# Designing a nanobody against a pyrimidine/purine nucleoside phosphorylase

The target is pyrimidine/purine nucleoside phosphorylase from Gallionella sp.: MSDKFENVSVGKIANVFFDGKCVSHSVYFADGTRKTCGVIMPNSQLNFEVGVPELMEITGGTCQVKIKGESAFKTYTAGTSFKVAENSSFDIHAGADAVNYVCSFG

The starting nanobody, numbered sequentially like the target, is: QVQLQESGGGLVQAGGSLRLSCAASGYIDKDYIMGWYRQAPGKEREFVAAIDDLGRRIYADSVKGRFTISRDNAKNTVYLQMNSLKPEDTAVYYCAAGRIGSGRPKYWGQGTQVTVSS

Backbone model:
Amino acid sequence: MSDKFENVSVGKIANVFFDGKCVSHSVYFADGTRKTCGVIMPNSQLNFEVGVPELMEITGGTCQVKIKGESAFKTYTAGTSFKVAENSSFDIHAGADAVNYVCSFG
Amino acid sequence: QVQLQESGGGLVQAGGSLRLSCAASGYIDKDYIMGWYRQAPGKEREFVAAIDDLGRRIYADSVKGRFTISRDNAKNTVYLQMNSLKPEDTAVYYCAAGRIGSGRPKYWGQGTQVTVSS
Repeated sequence: MSDKFENVSVGKIANVFFDGKCVSHSVYFADGTRKTCGVIMPNSQLNFEVGVPELMEITGGTCQVKIKGESAFKTYTAGTSFKVAENSSFDIHAGADAVNYVCSFG
Repeated sequence: QVQLQESGGGLVQAGGSLRLSCAASGYIDKDYIMGWYRQAPGKEREFVAAIDDLGRRIYADSVKGRFTISRDNAKNTVYLQMNSLKPEDTAVYYCAAGRIGSGRPKYWGQGTQVTVSS
């Protein structure tokens, strides 16, 4: 199914941020890479400061995102993505629906 | 066995700066997040800032813009640069490591006192 990762290991303990407003699990691929698969709860306004570059793929819901240095929020829906440069940051706002995502690093 | 040792606390005037350090000894799983919590007298321990192995950082709203967390993986050390300090930042600051959030971090330091005078 296009909605699944195949042949991966999943960290059993969730990453829980922002008092439960963002929850993810780490996913480990055979080539040694790690992604996180997660959810941002409805009505959340969160800020993430990035180390290595990140790719945020939205897999469900709709959010508004403002990347550091940009002047305005932009809408992202399922099937869209945005990149965040090394040592940058982004604000992400979820509306009435939860936002599902996959985050890749490097 | 992981041991966390904080340093850098002290007395500072409002508007001033302090830099806390937390050195970890022993093996820490590379996927563990390191961070800082604080506890003021009569209050519950609260989250301050965290940084993961890839440098992703999160901050409590009350410290965003004033505090910066950083990590030196070669020294297995995490730092908290605290600028524009306010009397309400007065607390014991604890280093922590593990999964962050409603779950409890697996490892805690003994704490270092930060006092901000008006």

All structures here come from models, and the effects on binding are predicted from them rather than measured.

## K to I at position 30

Problem: What happens when this CDR1 lysine becomes hydrophobic?

Solution: The change is predicted to destabilize the complex. K30 has no stable contact, and I30 only grazes target Y28. Binder D31 gains packing against target R34, so the contacts do not explain the loss.

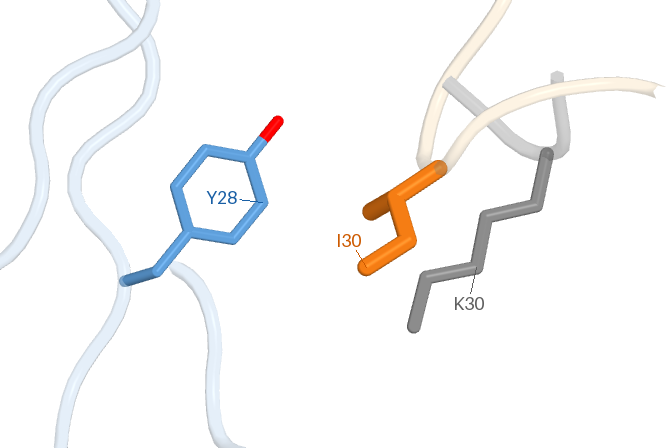
K to I at position 30 beside target Y28, with the old side chain gray, the new one orange and the target blue. Only one of the repeated predictions is pictured each time, with dashes for its possible hydrogen bonds; only those that persist from model to model count as bonds in the text.

## R to P at position 57

Problem: Can proline replace this CDR2 arginine?

Solution: The modelled interaction gets much weaker, and no reliable binding mode emerges. R57 forms a backbone hydrogen bond with target E49 and also bonds to the backbone of target V50. Proline lacks an amide hydrogen and restricts the chain, which may disrupt this pairing.

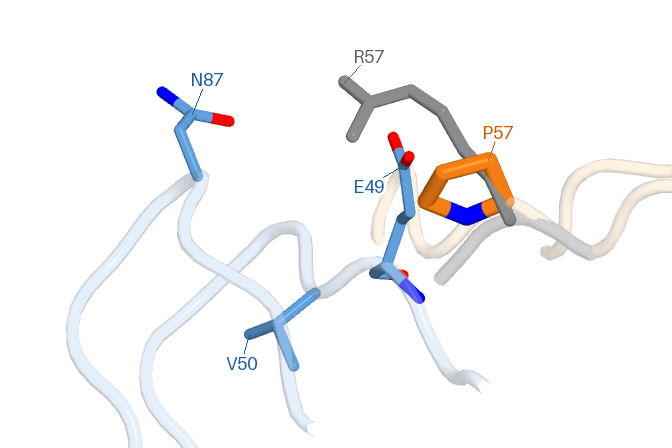
R to P at position 57, overlaid on the earlier pose, with target E49, V50 and N87.

## I to V at position 33, I to L at 58, Y to L at 59, G to A at 101

Problem: How do these aliphatic replacements fare across the three loops?

Solution: Together they are computed to be unfavorable. V33 loses the packing on target F17, and L59 only brushes target E49. L58 keeps target F17 and F18, while A101 gains target I13 and A14. The lost packing may outweigh that gain.

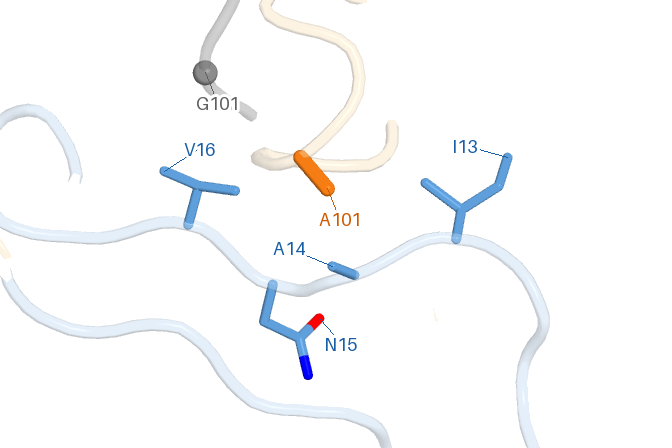
G to A at position 101, with the old binder overlaid on the new pose, near target I13 through V16.

## D to Q at position 31, G to T at 55, R to M at 56, Y to H at 59

Problem: What follows from this variant, which removes two charges?

Solution: It is predicted to be strongly deleterious, and the model cannot place it with confidence. In the running best, D31 forms a salt bridge with target R34, and R56 forms one with target E54. Neutral replacements cannot make these pairs, though the other changes may also contribute.

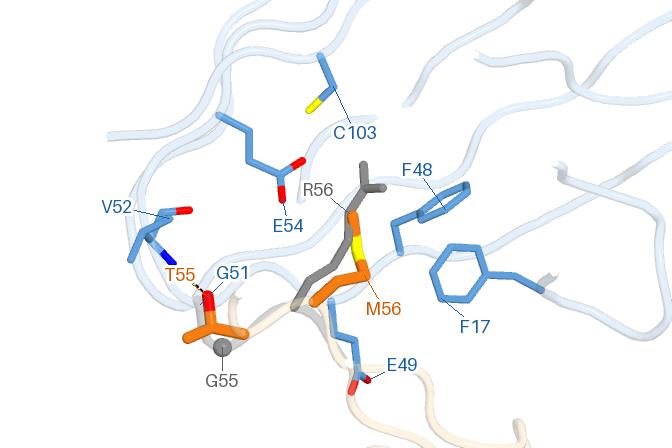
R to M at position 56 and G to T at 55, near target F48, E49, G51 and E54.

## D to M at position 31, R to F at 56

Problem: Can hydrophobic side chains stand in for those same charges?

Solution: The pair is predicted to destabilize the complex severely, leaving no trustworthy pose. Neither residue can form a salt bridge, and methionine is a poor substitute for D31's hydrogen bond to target Y28. At least one of these charges probably matters.

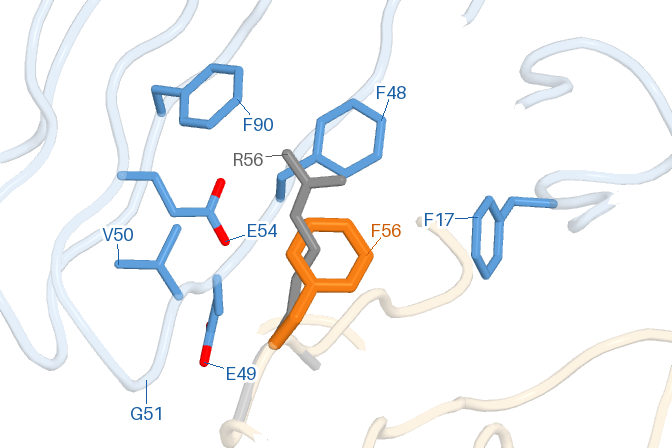
R to F at position 56, near target F17, F48 and E54.

## Y to R at position 59

Problem: What does another positive charge in CDR2 do?

Solution: It is predicted to be neutral. Tyrosine's packing on target E49 gives way to a salt bridge, while binder D31 loses its bridge to target R34. The effects may cancel, and the starting design remains the running best.

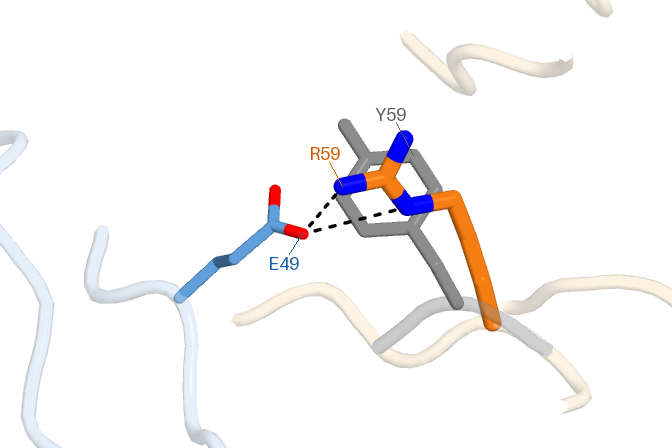
Y to R at position 59, beside target E49.

## L to I at position 54, G to A at 55, I to K at 100, S to A at 102

Problem: How does the nanobody respond to these CDR2 and CDR3 changes?

Solution: The modelled interaction gets far weaker, with no dependable pose. Beforehand, L54 packs against target V52 and F105, and the backbones of L54 and I100 bond to target V52 and V16, respectively. Branching at 54 or a methyl at 55 might distort CDR2, but no change is isolated.

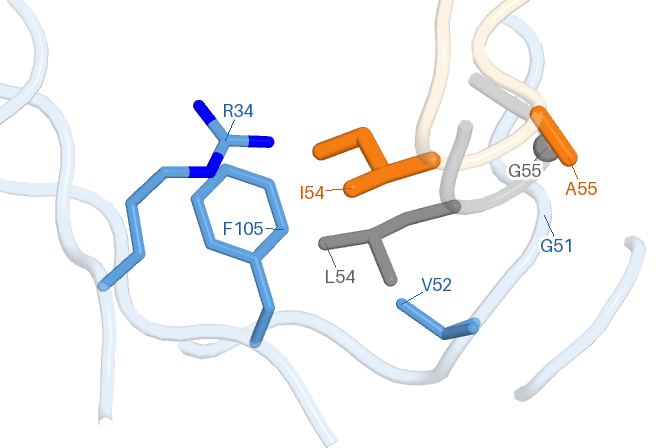
L to I at position 54 and G to A at 55, with target R34, G51, V52 and F105.

## L to F at position 54, R to Q at 99

Problem: What about an aromatic ring in CDR2 and one less charge in CDR3?

Solution: The pair is predicted to stabilize the complex and becomes the running best. F54 keeps leucine's contacts and adds packing on target R34, plausibly because its broad ring reaches further. Q99 still packs on target I13 but loses the hydrogen bond to target N15. Binder D31, I33 and I58 also gain packing, on target R34, N15 and F48 respectively.

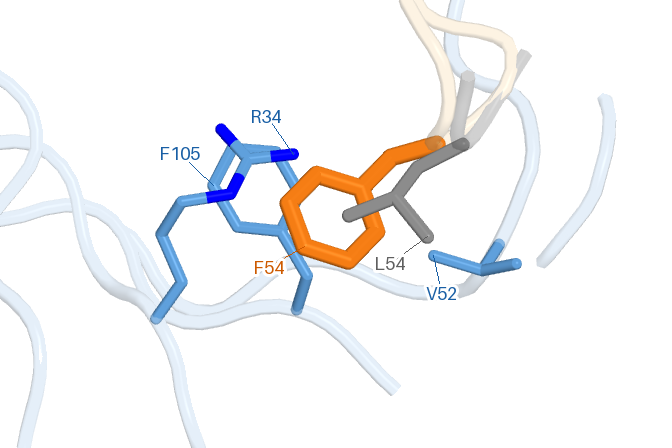
L to F at position 54, with target R34, V52 and F105.

## I to G at position 100

Problem: What happens if this CDR3 side chain is removed?

Solution: The change is computed to be favorable and is carried forward. In the running best, I100 only skims target V16 and F17, while G100 lies lightly along target I13 through V16. No firm contact explains the gain, but glycine may let the loop settle more comfortably.

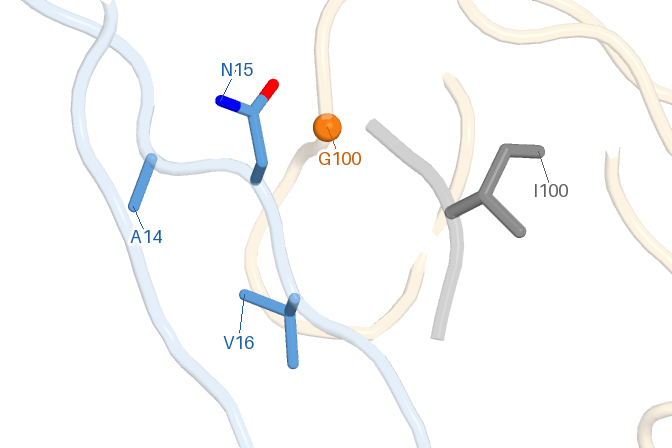
I to G at position 100, with the old binder overlaid on the new pose, near target A14, N15 and V16.

## R to Q at position 57, I to V at 58

Problem: Can these CDR2 neighbors both be shortened?

Solution: Doing so is predicted to be highly deleterious, and the pose becomes uncertain. In the running best, R57 forms a salt bridge with target E49, and I58 packs among target F17, F18 and F48. Glutamine lacks the charge, and valine probably fills that aromatic patch less well.

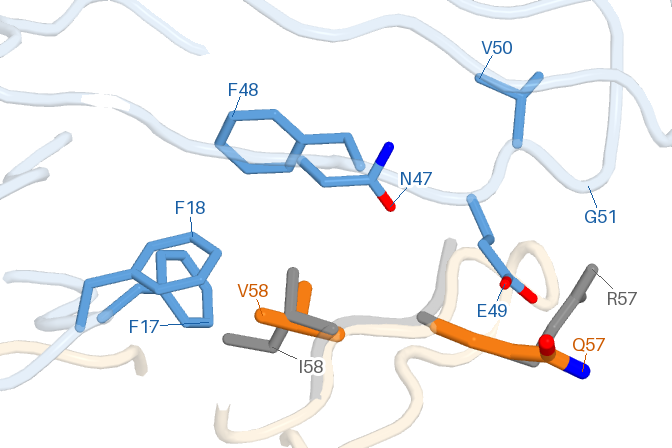
R to Q at position 57 and I to V at 58, overlaid on the earlier pose, with target F17, F18, F48 and E49.

## F to Y at position 54, R to K at 57, I to T at 58, S to L at 102

Problem: How do three related residues in CDR2 fare alongside a leucine in CDR3?

Solution: The modelled interaction gets much weaker. Y54 preserves the ring's contacts, and L102, like serine, only brushes target V16. K57 keeps just the backbone bond to target E49, while polar T58 gives up nearly all the aromatic packing. These losses are likely contributors, as is binder D31's separation from target R34.

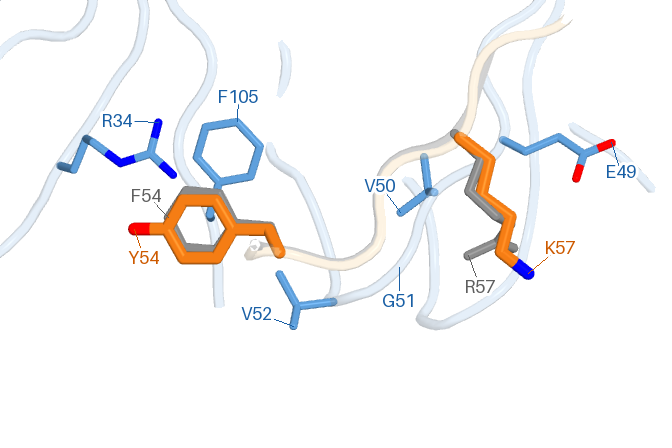
F to Y at position 54 and R to K at 57, with target R34, E49, V52 and F105.

## F to V at position 54, G to S at 55, R to G at 56, G to S at 101

Problem: What if two large side chains shrink and two glycines become serines?

Solution: This variant is computed to be very unfavorable and has no convincing pose. It removes the ring that lies against target R34, V52 and F105, plus the arginine that engages target F48 and E54. Either loss could be costly.

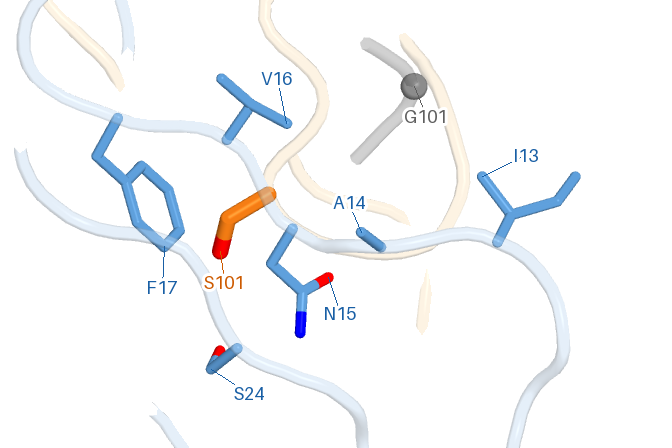
G to S at position 101, overlaid on the earlier pose, near target I13 through F17.

## Y to H at position 59

Problem: Does a smaller, more polar ring suit this position?

Solution: Histidine is predicted to destabilize the complex. It hydrogen-bonds to target E49 where tyrosine packs, and binder I58 loses its packing on target F48. The new bond apparently does not repay those losses.

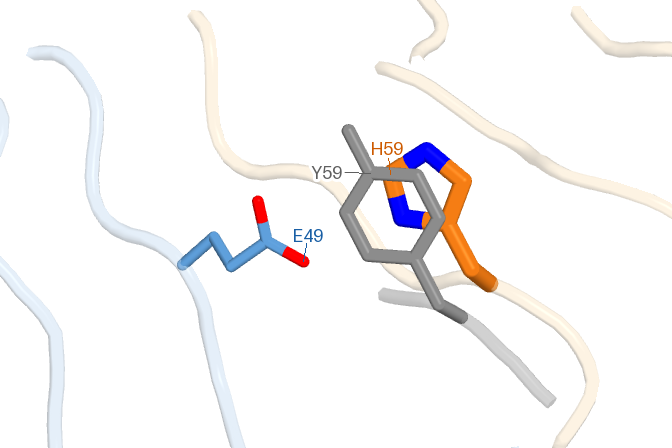
Y to H at position 59, beside target E49.

## D to W at position 31, G to M at 100

Problem: What does extra bulk in CDR1 and CDR3 bring?

Solution: It is predicted to be strongly deleterious. W31 retains the hydrogen bond to target Y28 and the packing on target Y28 and R34, but cannot form the salt bridge. M100 merely grazes target V16, and binder R57 loses its bridge to target E49. Bulk seems a poor exchange for charge pairing here.

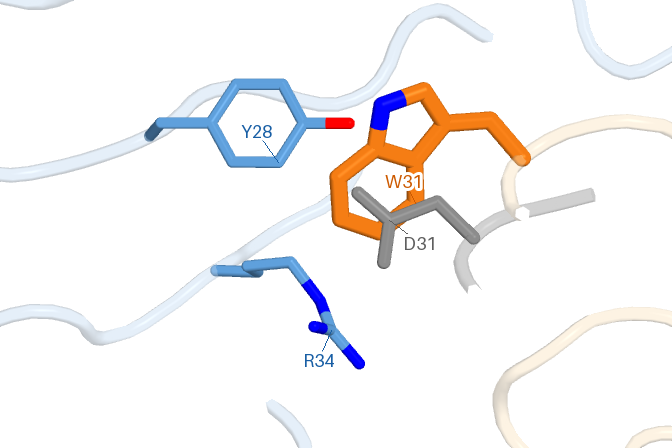
D to W at position 31, with target Y28 and R34.

## I to T at position 33, Q to R at 99, G to T at 101, P to A at 105

Problem: How does a reworked CDR3 fare with a threonine in CDR1?

Solution: The modelled interaction gets stronger, making this the running best. T101 adds a backbone hydrogen bond to target V16 and packs on target F17, which T33 now only brushes. R99 packs on target I13, binder S102 gains packing on target V16, and A105, like proline, has no stable contact. A closer CDR3 fit is a plausible cause, though no single change can take the credit.

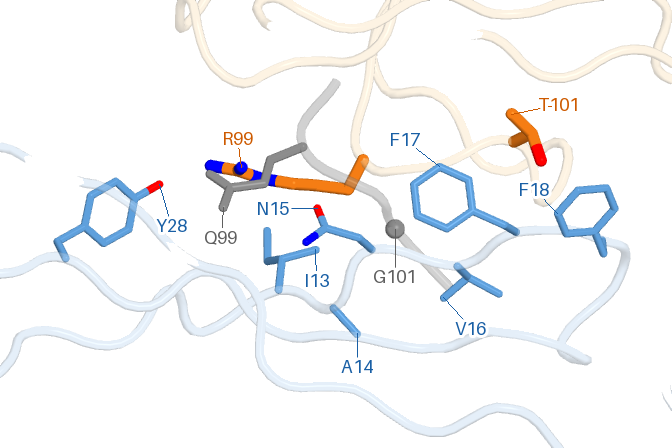
Q to R at position 99 and G to T at 101, with target I13 through F18 and Y28.

## S to G at position 102, K to P at 106

Problem: What comes of placing a glycine and a proline late in CDR3?

Solution: The pair is predicted to be neutral and is not kept. G102 loses serine's packing on target V16 but preserves the backbone bond. Neither residue at binder position 106 contacts the target consistently.

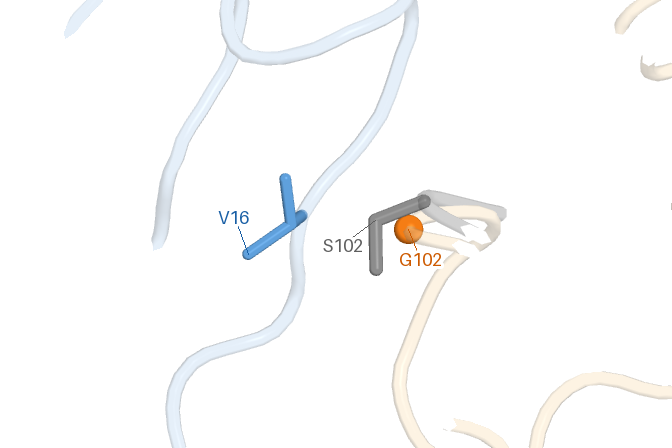
S to G at position 102, beside target V16.

## F to L at position 54, Y to R at 59

Problem: How does the original leucine combine with arginine at 59?

Solution: The combination is predicted to destabilize the complex greatly. L54 loses the packing on target R34. R59 forms a salt bridge with target E49, but binder R57 loses its own, and framework K64 loses a hydrogen bond to target N47. R59 alone was neutral earlier, which points toward the missing ring, although the background differs.

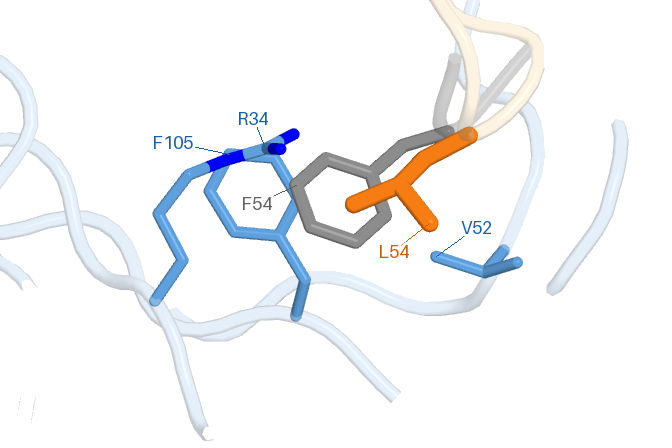
F to L at position 54, with target R34, V52 and F105.

## D to I at position 31, F to L at 54, I to L at 58, G to L at 100

Problem: Can aliphatic side chains serve at all these positions?

Solution: The variant is computed to be highly unfavorable. I31 and L100 make no lasting contact, L54 stops packing on target V52, and L58 keeps only target F18. Binder R57's salt bridge and T101's backbone bond also disappear, suggesting a poorer fit across all three loops.

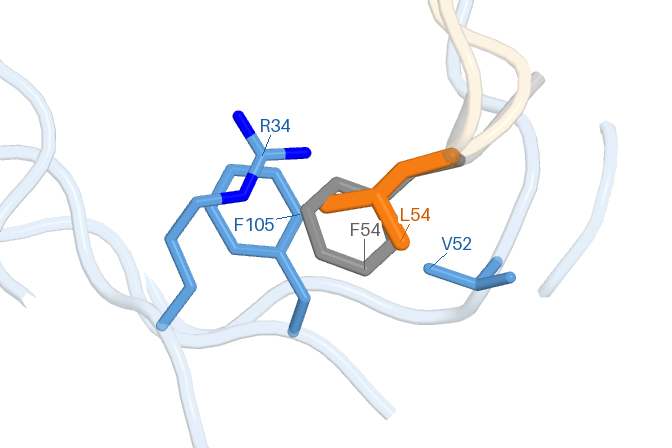
F to L at position 54 in this variant, with target R34, V52 and F105.

## K to I at position 30, S to G at 102

Problem: What do these two previously seen changes do together?

Solution: They are predicted to be neutral, so the running best stands. Neither I30 nor G102 holds a stable contact, and binder D31 loses packing on target Y28. The contacts do not explain why these losses cost so little.

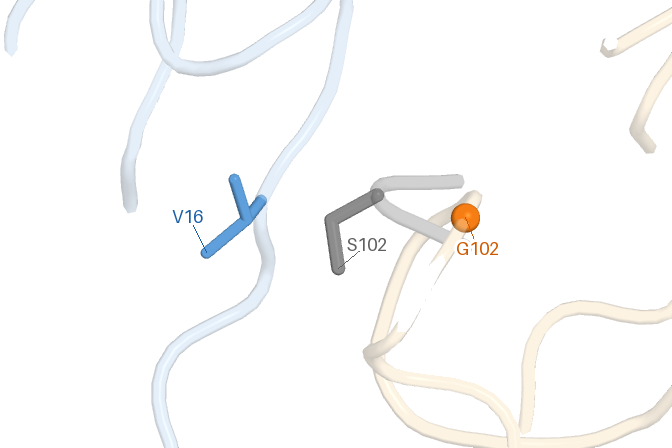
S to G at position 102 in this variant, beside target V16.

## What this target wants from a binder

The overall best design carries T33, F54, G100, T101 and A105, with position 99 back to arginine. It has a confidently modelled interface and is predicted to bind far more strongly than the start: QVQLQESGGGLVQAGGSLRLSCAASGYIDKDYTMGWYRQAPGKEREFVAAIDDFGRRIYADSVKGRFTISRDNAKNTVYLQMNSLKPEDTAVYYCAAGRGTSGRAKYWGQGTQVTVSS

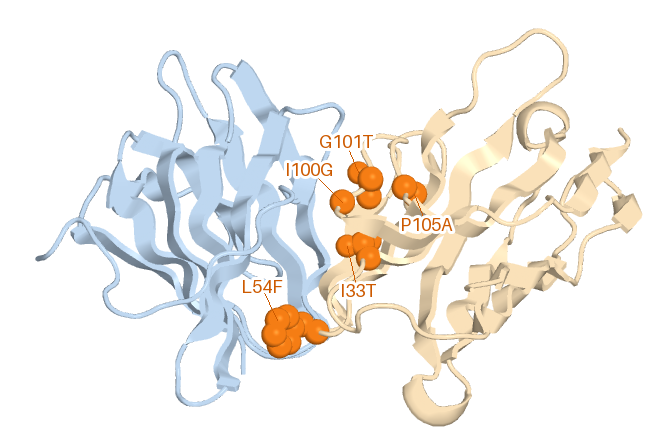
The final complex, with the target pale blue, the binder pale orange and the side chains that differ from the start as orange spheres.

The predictions favor matched charges. Binder D31 and D53 pair with target R34, R56 with target E54, and R57 and K64 with target E49.

They also favor well-fitted packing: an aromatic ring at binder position 54 against target R34, V52 and F105, and isoleucine at 58 among target F17, F18 and F48. At 59, tyrosine fares better than histidine, and arginine offers no gain.

Backbone hydrogen bonds complete the modelled interface. Binder F54, G55 and R57 pair with target V52, G51 and E49, while T101 and S102 pair with target V16. Glycine is favored at 100, although the serine at 102 appears dispensable.

The predictions argue against proline at binder position 57. They also disfavor variants that remove the charges at 31, 56 or 57, shrink 54 or 58, or add bulk at 55 or 100, though most of that evidence comes from combined changes.